Biochemist: The starting design is a 63-residue minibinder against an NlpC/P60 domain-containing protein from Maritalea.

Target: MTTSESVIACAKSWLGTPYLHQAAAKDIGCDCLGLILGVGRELGVALPRTVPAYSANWRDPHSGGELERMADRYLIRQAPGKAHPGDILLFRMRRDLPAKHCAILIAPTQMIHAQEGVGTIQLTFDTPWQRRLVARYNFPN

Binder: MSEAERLERKFAEARRLRREFNRRNAEAYFEMLAKGVSFEAIQEFLAEETRKLEREIRRVLRQ

Structure prediction before any mutation:
Amino acid sequence: MTTSESVIACAKSWLGTPYLHQAAAKDIGCDCLGLILGVGRELGVALPRTVPAYSANWRDPHSGGELERMADRYLIRQAPGKAHPGDILLFRMRRDLPAKHCAILIAPTQMIHAQEGVGTIQLTFDTPWQRRLVARYNFPN
Amino acid sequence: MSEAERLERKFAEARRLRREFNRRNAEAYFEMLAKGVSFEAIQEFLAEETRKLEREIRRVLRQ
Repeated sequence: MTTSESVIACAKSWLGTPYLHQAAAKDIGCDCLGLILGVGRELGVALPRTVPAYSANWRDPHSGGELERMADRYLIRQAPGKAHPGDILLFRMRRDLPAKHCAILIAPTQMIHAQEGVGTIQLTFDTPWQRRLVARYNFPN
Repeated sequence: MSEAERLERKFAEARRLRREFNRRNAEAYFEMLAKGVSFEAIQEFLAEETRKLEREIRRVLRQ
């Protein structure tokens, strides 16, 4: 059973995991999707075992909407509205490109994500990120 | 030293380098946020740092 509290606690336990493309290994390496997969697995959610190949370059117009398609397949898409702690956030870096980034909201204005070049960090879910929000999801039970 | 031991040392060094790069970049990232650097400029900085790390990793693994 996943709850907002369990998702938030689990996400916090991933803080400090280095960024590594196509990885989902706590304390060793993860990318943005790998963080979501890792948290979900710790909570017993039925998710893909490996991070699928996808281009991390958000400027690449030829890379499709694989991240959103996977989120729609494996997670519960929320109705439009305000984000709530425990939500999985999906971002588009530009309006004309597919969504290629994601995070976990842990407080009304705080999120955790694995940032390329930086690793798994907590930061403010502020206006630049809010404007890029495409969709919100929850883990299934 | 065996070839396997040599490879393990290279991978361990690469992991250490990645962790150190990520740590330093996190500090710079938060500093830029506090200074009001634009979202786009921050993303460009991180992309360049990632390219630098990739080059250093290749050098380490090639030695």

How does it sit?

Structural biologist: The structures and outcomes here all come from computation, with nothing measured. The binder's first helix lies against target P18 to L20 and G117 to L123. Its second meets target M93, Q115, E116, V118 and W129, and forms salt bridges with R59 and R132.

Biochemist: Binder E44 pairs with target R59. How does E44->K rank against the start?

Structural biologist: Far below it in predicted binding, with no reliable pose. Lysine probably turns attraction to that arginine into repulsion.

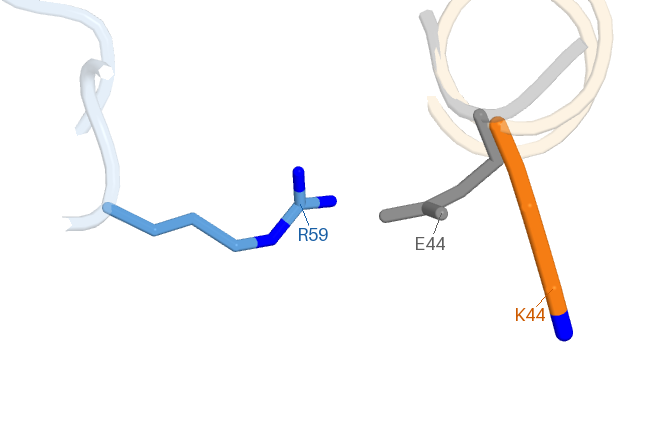
E44->K overlaid on the earlier pose near target R59, with the old side chain gray, the new one orange and target residues blue. Throughout, dashed lines are the polar contacts of just the one model drawn; a bond that most other predictions lack is treated as absent in the text.

Biochemist: Binder N22 hydrogen-bonds to the target backbone at Y19 and G119, while binder F39 rests against target M93, P128, W129 and R132. What do N22->H and F39->E together do to the interaction?

Structural biologist: They are predicted to loosen it greatly, leaving no convincing complex. A charge on that largely hydrophobic patch may be costly, but the mutations aren't separated.

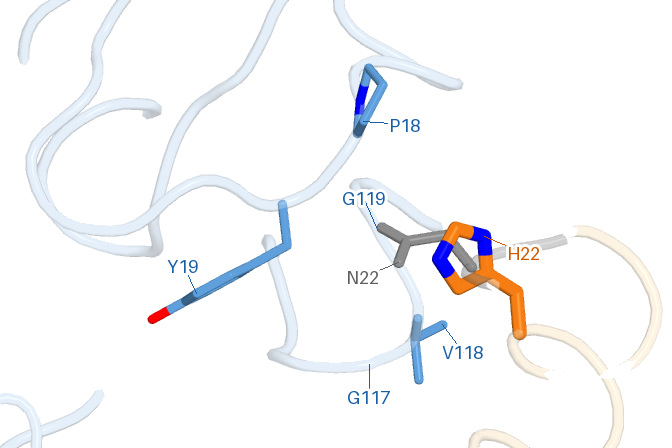
N22->H beside target P18, Y19 and G117 to G119.

Biochemist: Binder R19 touches target P18 and hydrogen-bonds to the backbone of D27. Is R19->K good or bad news?

Structural biologist: Neutral news, as modelled, so it isn't kept. Lysine still touches P18 but loses the hydrogen bond, which seems dispensable.

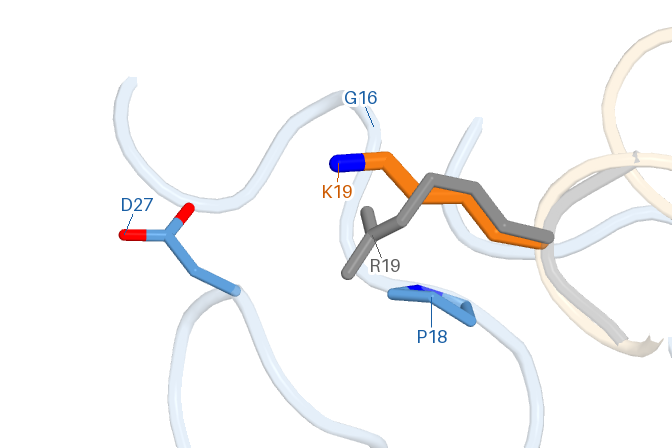
R19->K beside target G16, P18 and D27.

Biochemist: Back to binder N22, with its bonds to target Y19 and G119. What does N22->R do to affinity?

Structural biologist: It lowers predicted affinity. Arginine touches target P18 but makes neither bond, and binder E44 loses its salt bridge. The long side chain may displace the binder.

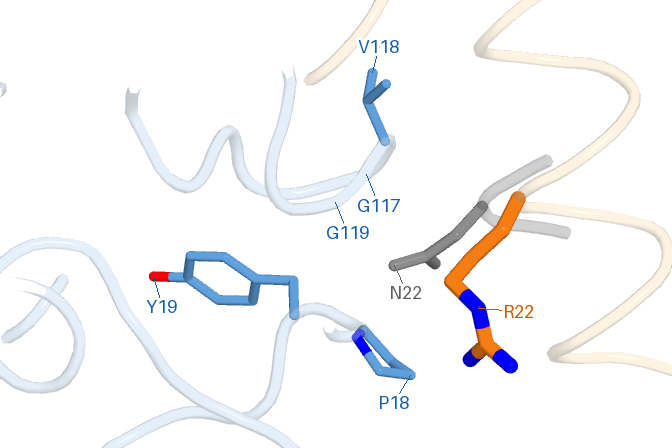
N22->R beside target P18, Y19 and G117 to G119.

Biochemist: Binder L46 lies against target Q115 and V118. Where does L46->K rank?

Structural biologist: Far below the start in computed binding, and its placement is uncertain. Burying a charge against the valine is probably unfavorable.

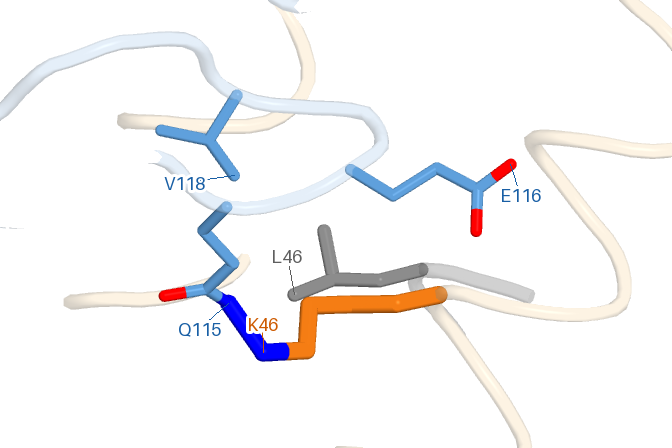
L46->K beside target Q115, E116 and V118.

Biochemist: Binder R18 touches target L20, and binder N25 hydrogen-bonds to the backbone of target G117. What happens to the interaction with R18->Y plus N25->M?

Structural biologist: It loosens in the prediction. Tyrosine still touches L20, while methionine trades the hydrogen bond for packing against target G117 and V118. Binder F21 gains contact with G117, and binder N22 loses its bond to target G119. The lost bonds may matter, though neither mutation is isolated.

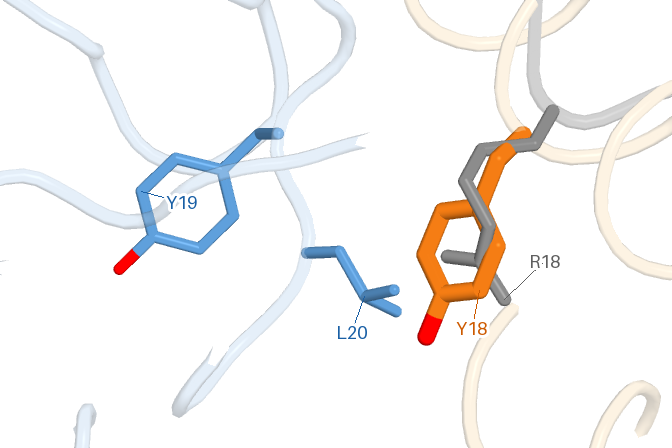
R18->Y beside target Y19 and L20.

Biochemist: Binder T50 sits against target E116. What's the news for T50->L?

Structural biologist: Bad: predicted binding suffers greatly, and no dependable pose emerges. A wholly nonpolar side chain may suit that charged loop poorly.

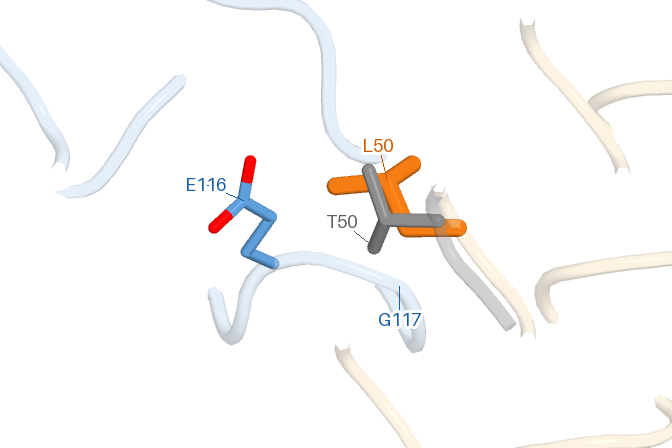
T50->L overlaid on the earlier pose near target E116 and G117.

Biochemist: Binder F39 covers the patch around target M93 and W129. How does F39->L affect affinity?

Structural biologist: Expected affinity falls sharply, with no clear docking. Leucine is hydrophobic too, so the ring's size and flat shape probably matter.

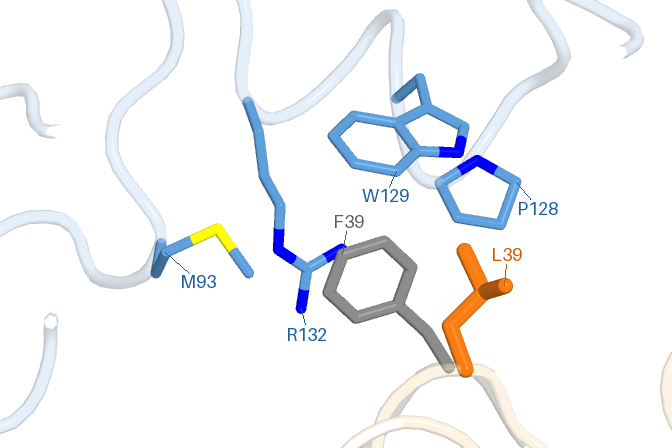
F39->L overlaid on the earlier pose near target M93, P128, W129 and R132.

Biochemist: Binder L46 again, against target Q115 and V118. How does L46->M rank?

Structural biologist: Above the start in predicted binding, and it becomes the working design. Methionine touches target G117 and V118. Binder N22 and T50 gain hydrogen bonds to the G117 backbone, and binder Y29 reaches target Q115. An unbranched, uncharged side chain may let both helices settle around this loop.

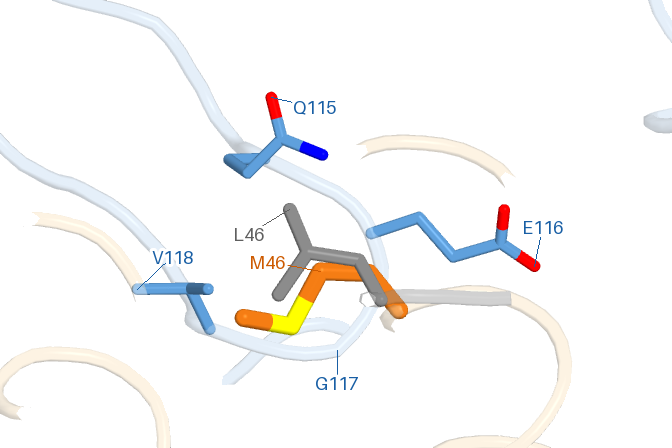
L46->M beside target Q115 to V118.

Biochemist: Binder E40 pairs with target R132, and binder M46 now meets target G117 and V118. What do E40->V and M46->H do to the interaction?

Structural biologist: They loosen the modelled interaction severely, leaving the pose unresolved. Removing the acid, putting a polar ring against the valine, or both could be responsible.

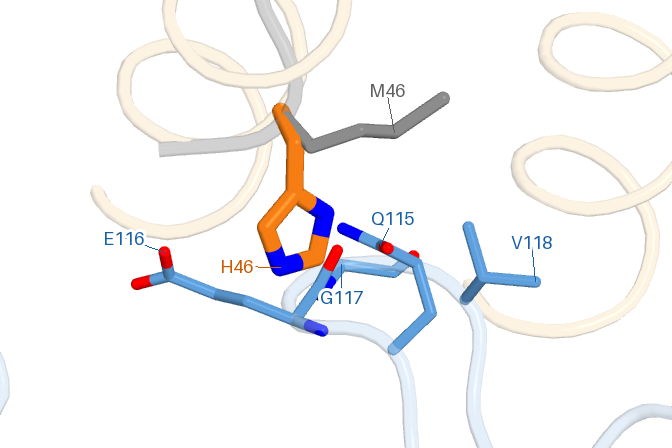
M46->H overlaid on the earlier pose near target Q115 to V118.

Biochemist: Binder N25 and M46 both contact target G117 and V118. Is N25->T with M46->N good or bad news?

Structural biologist: Very bad for predicted binding, with no trustworthy placement. Threonine may miss the backbone bond to G117, and asparagine offers less hydrophobic surface than methionine, but their effects can't be separated.

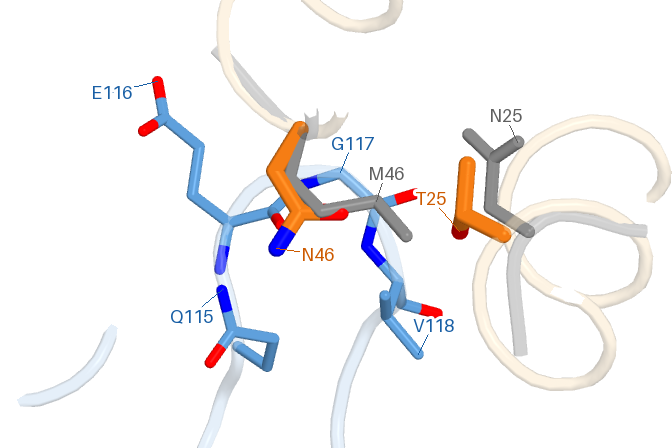
M46->N and N25->T overlaid on the earlier pose near target Q115 to V118.

Biochemist: Binder E44 pairs with target R59, while binder T50 touches target E116 and bonds to G117. What do E44->D and T50->N do to affinity?

Structural biologist: They raise predicted affinity greatly, and both join M46 in the working design. Aspartate keeps the salt bridge and adds packing and a hydrogen bond with target W58. Asparagine lies against E116 and G117 without the backbone bond. Binder E40 leaves target R132 for R59, W58 and R94, and binder M46 loses contact with G117. The shorter acid may draw the helix toward W58, though the credit belongs to the pair.

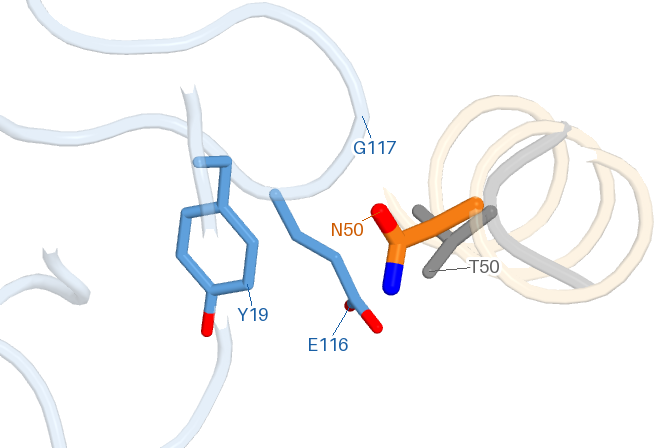
T50->N beside target Y19, E116 and G117.

Biochemist: Binder R18 now touches target P18 and L20 and bonds to the Y19 backbone. Where does R18->K rank?

Structural biologist: Far below the working design in computed binding. Lysine keeps only P18. Binder N22 also loses its bond to Y19, and binder R15 and R19 lose target I28 and P18, respectively. Arginine's broad guanidinium group probably anchors this stretch in a way that charge alone cannot.

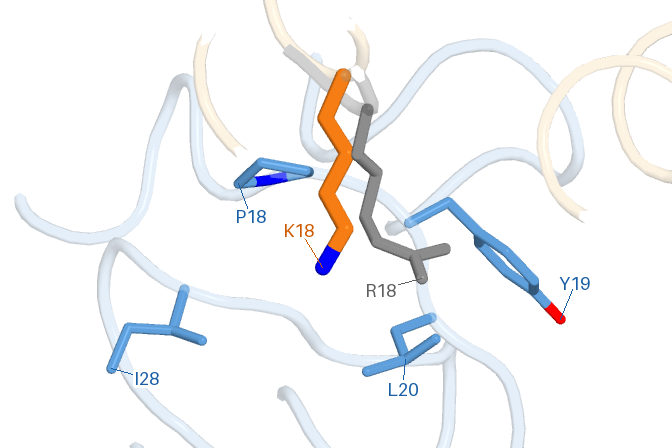
R18->K beside target P18, Y19, L20 and I28.

Biochemist: Binder N50 rests on target E116 and G117. What does N50->Y do to the interaction?

Structural biologist: It is predicted to loosen it. Tyrosine keeps E116, reaches target Y19 and H21, and bonds to the H21 backbone. However, binder N22 loses its bond to target G117, and binder R15 leaves target I28. The bulky ring may gain its contacts at the first helix's expense.

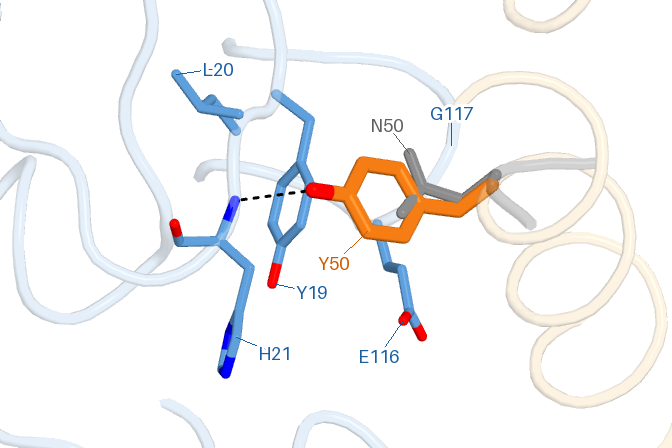
N50->Y beside target Y19 to H21, E116 and G117.

Biochemist: Binder A26 only grazes target V118. What's the news for A26->Q?

Structural biologist: Neutral for predicted binding, so alanine stays. Glutamine contacts target V118 and I121, and binder N22 gains a bond to target G119. The contacts don't explain why no benefit follows.

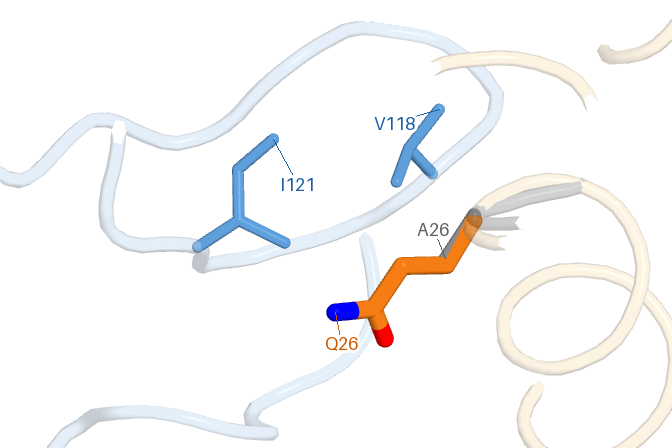
A26->Q beside target V118 and I121.

Biochemist: Binder N22 touches target P18 and V118 and bonds to the backbone at Y19 and G117. What does N22->S do to affinity?

Structural biologist: Expected affinity holds steady, and asparagine stays. Serine keeps P18 and bonds to the V118 backbone instead. Binder M46 regains target G117, while binder R19 loses target P18. A small hydrogen-bonding residue seems sufficient.

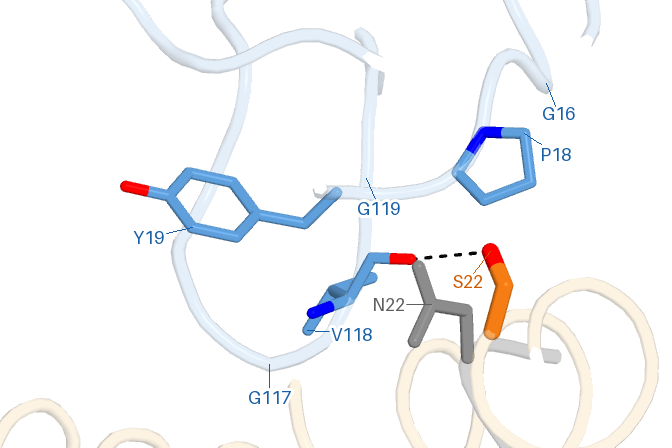
N22->S beside target P18, Y19 and G117 to G119.

Biochemist: Binder F39 sits against target M93, W129 and R132. How does F39->W rank?

Structural biologist: Far below the working design in predicted binding, without a credible pose. The larger ring probably overfills a site that phenylalanine fits closely.

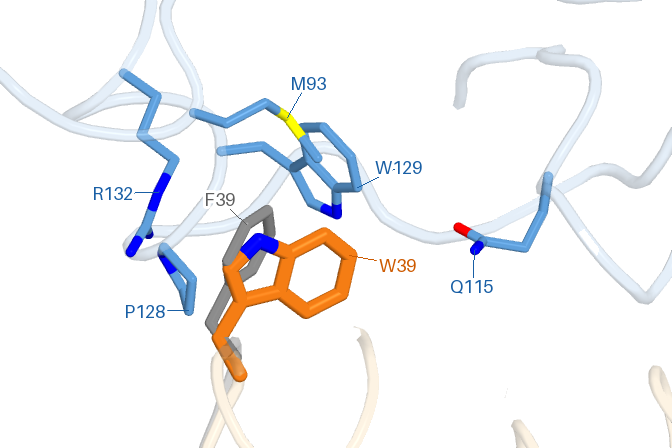
F39->W overlaid on the earlier pose near target M93, Q115, P128, W129 and R132.

Biochemist: Which design comes out best overall?

Structural biologist: The one carrying E44->D, L46->M and T50->N. Its interface is modelled with confidence, and it is predicted to bind far better than the start.

Sequence: MSEAERLERKFAEARRLRREFNRRNAEAYFEMLAKGVSFEAIQDFMAEENRKLEREIRRVLRQ

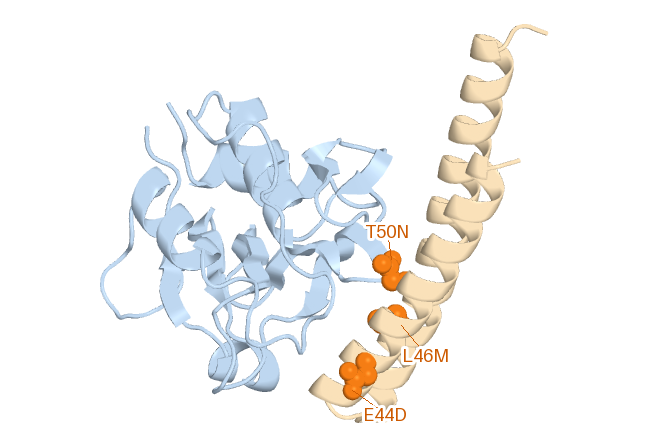
The whole final complex, with the target pale blue, the binder pale orange and the side chains of binder D44, M46 and N50 as orange spheres.

Biochemist: So what does this target want from a binder?

Structural biologist: On the binder's first helix, the predictions favor hydrogen bonds to the target's loop backbones, from arginine at 18 and a small polar residue at 22. Binder N25 also bonds to target G117, and binder Y29 and F30 cover target I121 and L123, though none of those three is varied alone.

On the second helix, they favor phenylalanine at 39 against target M93 and W129, and methionine at 46 against target V118. They also favor acids at 40 and 44 facing target W58 and R59, and a compact polar residue at 50, with D44 and N50 supported as a pair.

They argue against lysine at binder positions 18, 44 or 46, arginine at 22, leucine or tyrosine at 50, and either leucine or tryptophan at 39. Keeping a residue's charge or hydrophobicity, or adding contacts, does not by itself preserve the predicted fit.